User: What is the target, and where does the binder sit?

Reply: It is bacterial dihydropteroate synthase, an enzyme of folate synthesis. The binder, a nanobody, sits on a patch of loops, strands and a helix.

User: Here are the sequences.

Target: MDSGAEIINDISGLRFDPELASVAAKTHTPIILMHIRGTPETMQRDVHYDSLFSEIIAYLKESIRRAESAGVDPEQIVVDPGIGFGKTLEDNLNIIKHLPEFRILGKPILLGTSRKTFIGKILDAGPDQRLEGTISSIAIGVLNGAHIIRSHDVLQAKRAIAVADAIRMAEG

Starting nanobody: DVQLQASGGGSVQAGGSLRLSCVASQNIDSFWLMGWYRQVPGSQRERVALIFLGRIKYAGSVEGRFTISRDNAKNSIYLQMNNLKPEDSAVYYCRALRLGSYWGQGTQVTVSS

Predicted complex (target, then binder):
Amino acid sequence: MDSGAEIINDISGLRFDPELASVAAKTHTPIILMHIRGTPETMQRDVHYDSLFSEIIAYLKESIRRAESAGVDPEQIVVDPGIGFGKTLEDNLNIIKHLPEFRILGKPILLGTSRKTFIGKILDAGPDQRLEGTISSIAIGVLNGAHIIRSHDVLQAKRAIAVADAIRMAEG
Amino acid sequence: DVQLQASGGGSVQAGGSLRLSCVASQNIDSFWLMGWYRQVPGSQRERVALIFLGRIKYAGSVEGRFTISRDNAKNSIYLQMNNLKPEDSAVYYCRALRLGSYWGQGTQVTVSS
């Protein structure tokens, strides 16, 4: 078997390690470009957006430009709005609710909501008690156009995705 | 894990036709990219025909001659190659993308003048 190309996950959208784009290009490896406000250390300080979607989209457009300029094939780029990375509870909810706003980027959309703090805040629950919230957010995300789901609970997520896809593809 | 099995290569005279097949071990509805690439020894792998987010894209050098299609019931994609030219000679690979990147084993296409 050819060595499976790993997907490169860049939480900074090519701002911390620009050379990751060259690696992805040379190896034909898909790259996930994520939006984060600030750095992991600062991202939850004074969280504020004048226009949440416009700012995320502009950030990701620049990340895409960097990847393509470094030679990454346009089809190898995945975008991730970065649930929980420099966002308030309300920001995270709006991103999931209005996920179609990111379609303008023309890239597969990855959604990673698994066991995240916003679920815990809604349910008043620790990470091990967030499964139902996780699969609910996954189902909504798929219905709203997520192409890729990242989850800790793989079997449960797969089942939630299967039902959500069937609903999304129903003809009526 | 996803396995892709490519077949249908062979030798053909210029002007001839071949049909490549790629069978996936899983339901293909979940892949956001499926398609065909080709490689001549010593060169980089190049895109030939893709189904990307439900849209079909062709390399300029094959447009009008090659047709990509899919059959979801058979978990398969196909490449119909018509009016083949010697420069189409290459190893052809099918590819699928989801969270992972999956490549089939290549199938040789040889077009003689």

How are replacements judged?

Reply: Structures and outcomes are all computed, with each effect inferred from a predicted interface and nothing measured. Each round is compared with the baseline, the best design so far. Numbering is sequential along each chain, not by an antibody scheme. Replacements are always in the nanobody, and their contact partners are target residues.

User: Round 1 combines L50G, F52L and L97Y. In CDR2, L50 rests against E75, and F52 against E75 and P108. In CDR3, L97 grazes P30 and E75.

Reply: The variant ranks lower and cannot be placed reliably. No single replacement can be blamed.

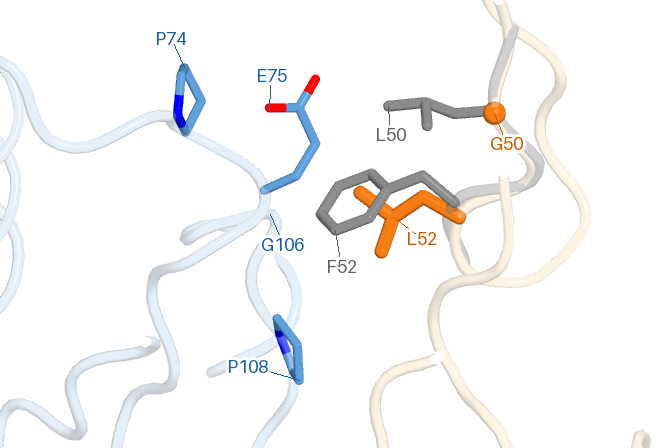
F52L and L50G, laid onto the baseline pose near E75 and P108, with old side chains gray, new ones orange and target residues blue. In every panel, a dashed line is a polar contact in that particular model; a bond that most other predictions lack is treated as absent in the text.

User: Round 2 is W32F, in CDR1. The tryptophan lies against V78, P108 and I148.

Reply: It ranks about level, so the baseline stays. Phenylalanine reaches the same hydrophobic residues, suggesting that a smaller ring suffices in this pose.

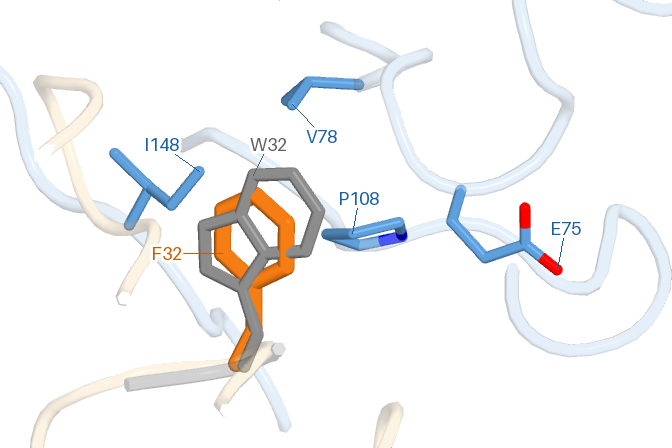
W32F beside V78, P108 and I148.

User: Round 3 brings L33A, L50G and R98G. Both leucines contact E75, while R98 in CDR3 brushes I148.

Reply: This is predicted to bind better and becomes the baseline. A33 only grazes E75, G50 has no lasting contact, and G98 brushes P30. The nanobody repositions: W32 hydrogen-bonds to the E75 backbone, L97 settles against E75, and R95 trades its H28 backbone bond for a salt bridge with D73. The K57 salt bridge to E75 and the S101 contact with P30 disappear. Less bulk around E75 may permit the move, though the credit is shared.

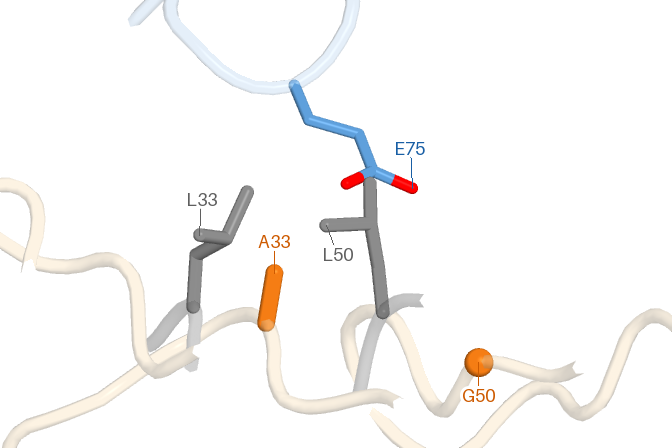
L33A and L50G beside E75.

User: What about F52V in round 4? F52 still leans on E75 and P108.

Reply: It ranks far lower, with no dependable placement. Valine branches right beside the backbone, which may fit poorly here.

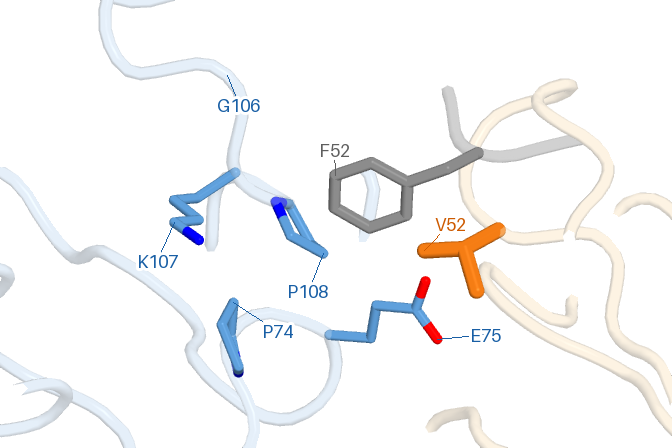
F52V near E75 and P108.

User: Round 5 tries F52I, L53D and L99I. F52 is as before, L53 in CDR2 meets K107, P108 and H147, and L99 in CDR3 meets I148.

Reply: Predicted binding is much worse, and the pose is uncertain. Isoleucine branches like valine, and aspartate replaces a hydrophobic contact with a charge; either could contribute.

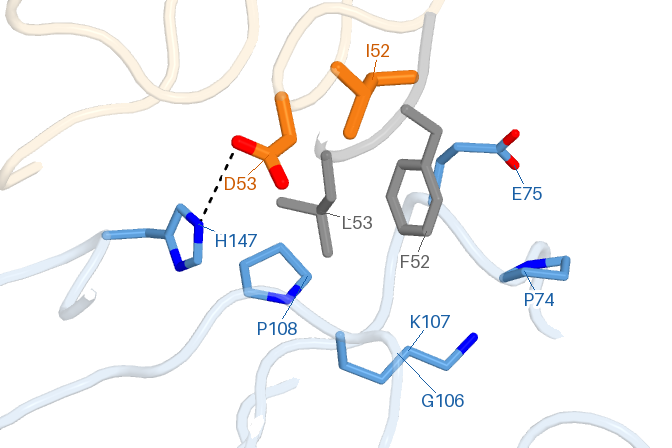
L53D and F52I near E75, K107, P108 and H147.

User: Round 6 pairs R55T in CDR2 with G100P in CDR3. Neither old residue consistently touches the target.

Reply: The pair ranks higher and is carried forward. T55 makes no regular contact, and P100 just brushes I7. Proline might stiffen the loop, but the contacts explain little.

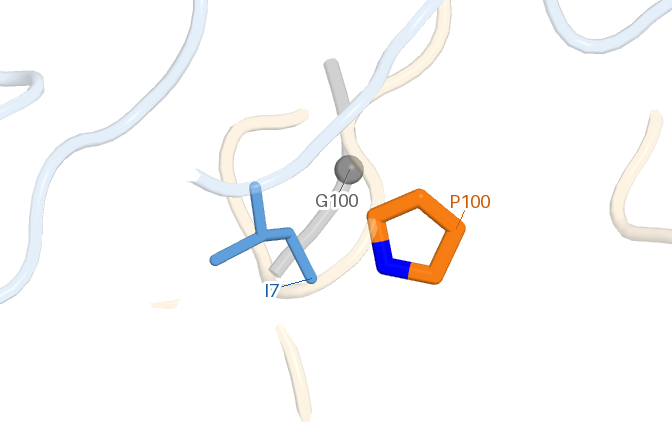
G100P near I7.

User: Round 7 revisits W32F. W32 now bonds to the E75 backbone as well as touching V78, P108 and I148.

Reply: This time it ranks far lower, and no reliable pose emerges. Phenylalanine lacks tryptophan's ring NH, so the current pose probably depends on a hydrogen bond that was absent in round 2.

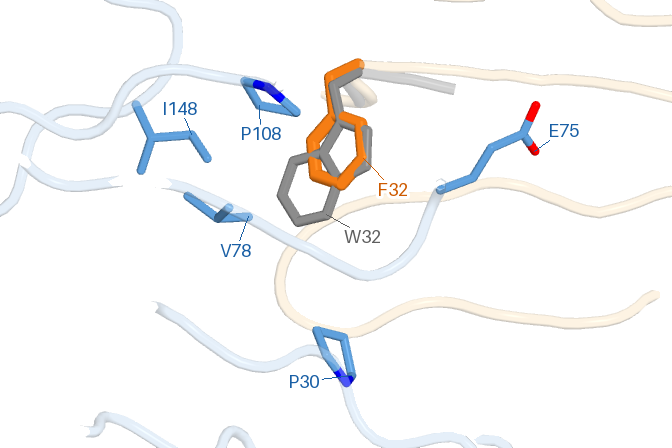
W32F beside E75, V78, P108 and I148.

User: Round 8 is F52N, replacing the ring against E75 and P108.

Reply: Predicted binding hardly changes, and the baseline stands. N52 keeps E75 but loses P108. As the nanobody moves, A33 meets E75, and framework Y37 touches H28 and hydrogen-bonds to D73, while L97 leaves Q76 and L99 leaves I148. Gains and losses may cancel.

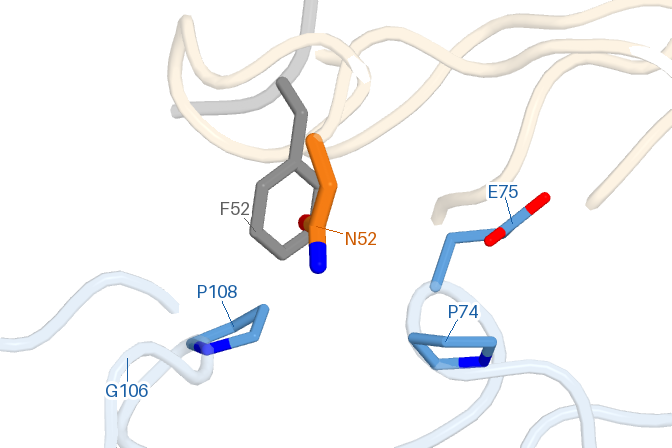
F52N near E75 and P108.

User: And F52L alone, in round 9, at that same contact with E75 and P108?

Reply: It ranks far higher and becomes the baseline. L52 keeps both partners, with the same gains and losses elsewhere as asparagine. Both side chains branch farther out than valine and may allow the rearrangement, but leucine also preserves the hydrophobic contact with P108. Its showing in round 1 therefore probably reflects the surrounding sequence.

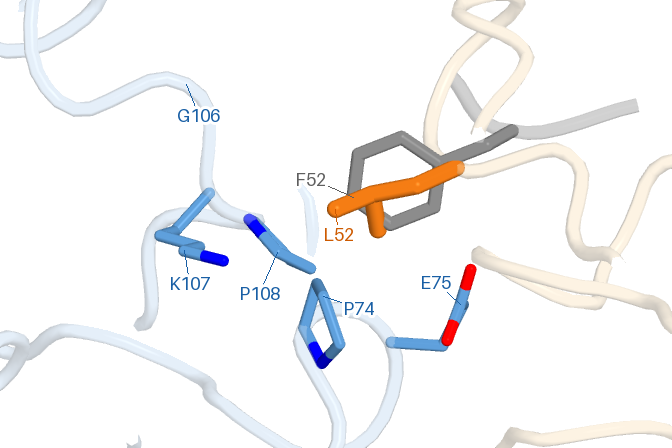
F52L near E75 and P108.

User: Round 10 combines W32V and L99I. W32 covers P30, V78, P108 and I148 and bonds to the E75 backbone; L99 now touches I7.

Reply: The design is predicted to bind much worse and has no clear placement. Valine offers neither the broad ring nor its hydrogen bond, though L99I may also matter.

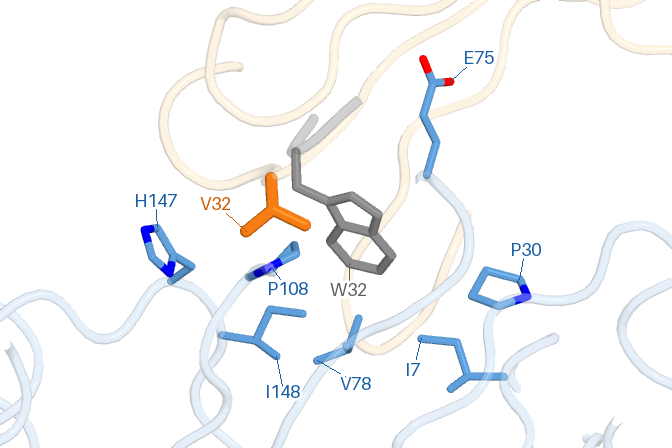
W32V near P30, E75, V78, P108 and I148.

User: Round 11 has W32M, L53D and R95L. W32 is as before, L53 touches K107, P108 and H147, and R95 in CDR3 again bonds to the H28 backbone.

Reply: Together they rank far lower, leaving the pose unresolved. Methionine and leucine cannot supply those side-chain hydrogen bonds, and aspartate is poorly suited to hydrophobic packing, but their effects cannot be separated.

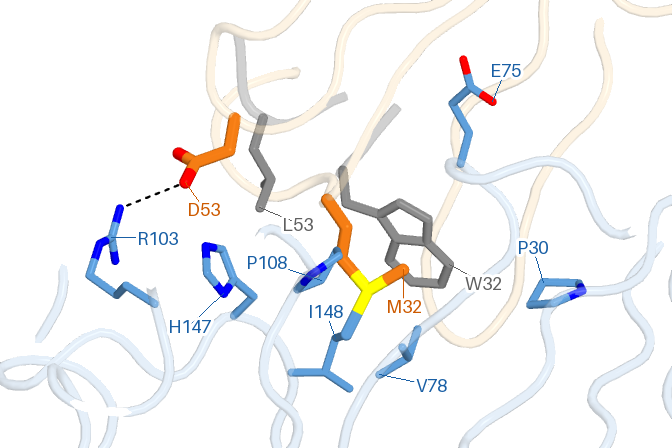
W32M and L53D near E75, V78, P108 and H147.

User: Round 12 tests L53T, at the contact with K107, P108 and H147.

Reply: Predicted binding is far worse. T53 retains only a faint touch on H147, so it is probably too short and polar to cover this patch.

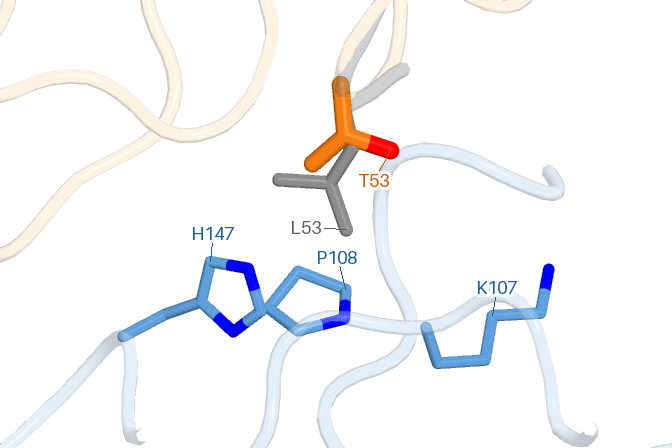
L53T beside K107, P108 and H147.

User: Round 13 groups W32F, A33M and G50L. W32 holds its hydrophobic patch and E75 bond, A33 sits against E75, and G50 grazes it.

Reply: The group ranks much lower, without a trustworthy pose. Losing the tryptophan bond could be enough, and added bulk may also crowd E75.

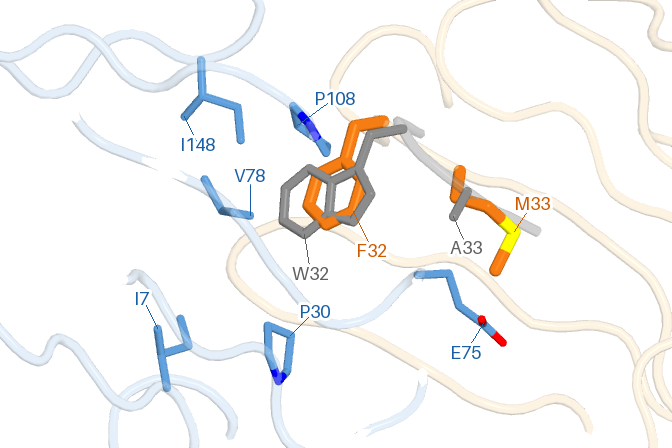
W32F and A33M near E75, V78 and P108.

User: Round 14 is L97E. The leucine contacts P30 and E75.

Reply: It is predicted to bind far worse. E97 loses P30 and stays against E75, where like charges probably repel.

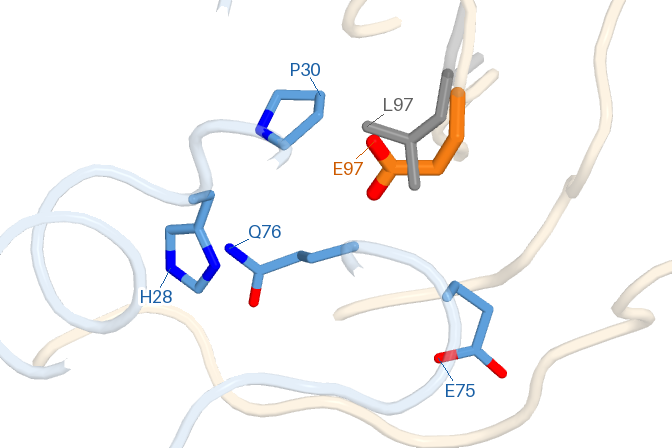
L97E near P30 and E75.

User: In round 15, R95T replaces the arginine bonded to the H28 backbone.

Reply: That ranks lower. T95 makes no lasting contact, and framework R45 loses its backbone hydrogen bond to H28 too. Arginine's reach seems to help hold this edge of the interface.

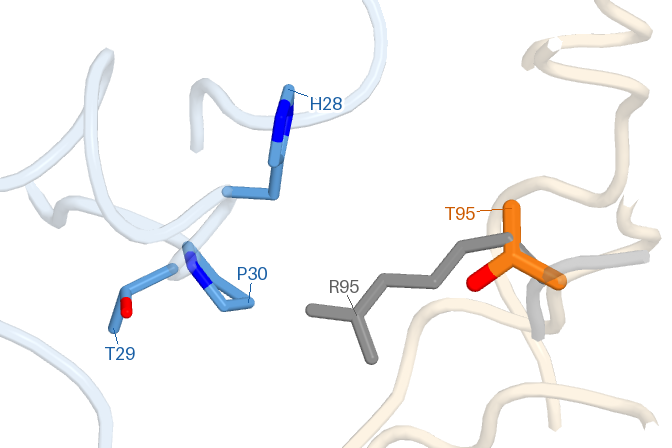
R95T near H28, T29 and P30.

User: Round 16 is G50R, where glycine lightly touches E75.

Reply: The variant ranks far lower and cannot be positioned with confidence. Although its charge complements E75, arginine probably lacks room.

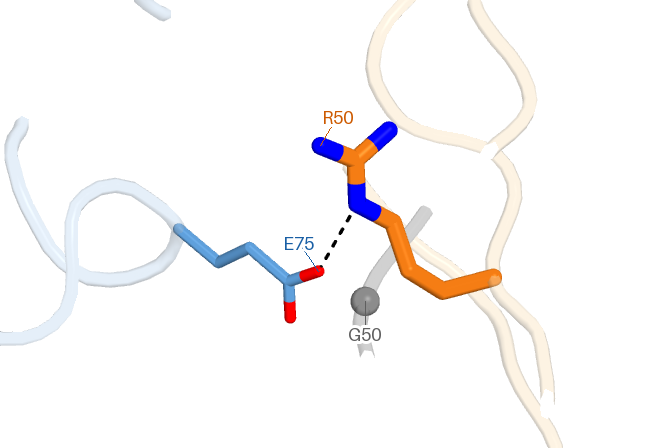
G50R beside E75.

User: Round 17 combines L53Y, L99I and P100L. L53 meets K107, P108 and H147, L99 meets I7, and P100 now meets G4.

Reply: Binding is predicted to be much worse, with no settled pose. Tyrosine may be too large, or CDR3 may lose its shape; the cause is not isolated.

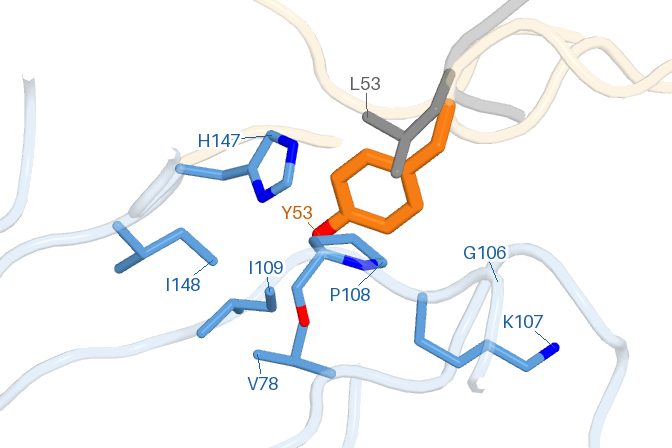
L53Y, laid onto the baseline pose near K107, P108 and H147.

User: Which design is best overall?

Reply: The round 9 design, carrying L33A, L50G, F52L, R55T, R98G and G100P. It ranks far higher than the start and has a confidently predicted interface.

Final nanobody: DVQLQASGGGSVQAGGSLRLSCVASQNIDSFWAMGWYRQVPGSQRERVAGILLGTIKYAGSVEGRFTISRDNAKNSIYLQMNNLKPEDSAVYYCRALGLPSYWGQGTQVTVSS

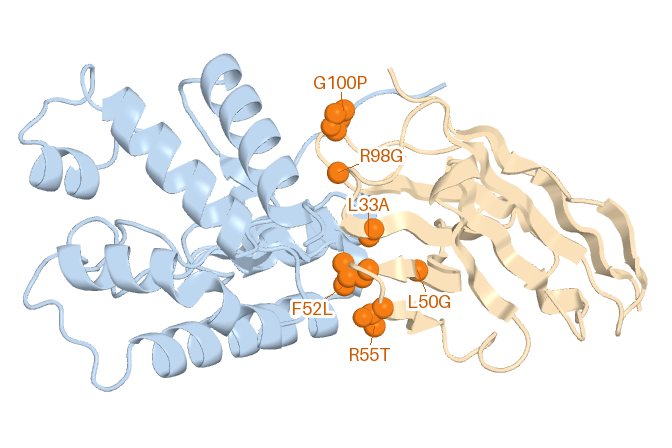
The whole final complex, with the target pale blue, the nanobody pale orange and side chains that differ from the start as orange spheres.

User: What does this target want from a binder?

Reply: The predictions favor hydrophobic cover around target P108, with polar anchors nearby. Nanobody W32 provides both, spanning P30, V78, P108 and I148 while bonding to the E75 backbone. Leucine suits position 52 against E75 and P108, position 53 against K107, P108 and H147, and position 97 against P30 and E75.

Small residues at nanobody 33 and 50 appear to leave room for target E75, which forms a salt bridge with framework R47. A long hydrogen-bond donor at 95 reaches the H28 backbone, and Y37 bonds to D73, although Y37 and R47 are untested by replacement.

In this pose, the predictions disfavor losing the tryptophan, branching next to the backbone at 52, short polar residues at 53 or 95, bulk at 50, and a negative charge at 97.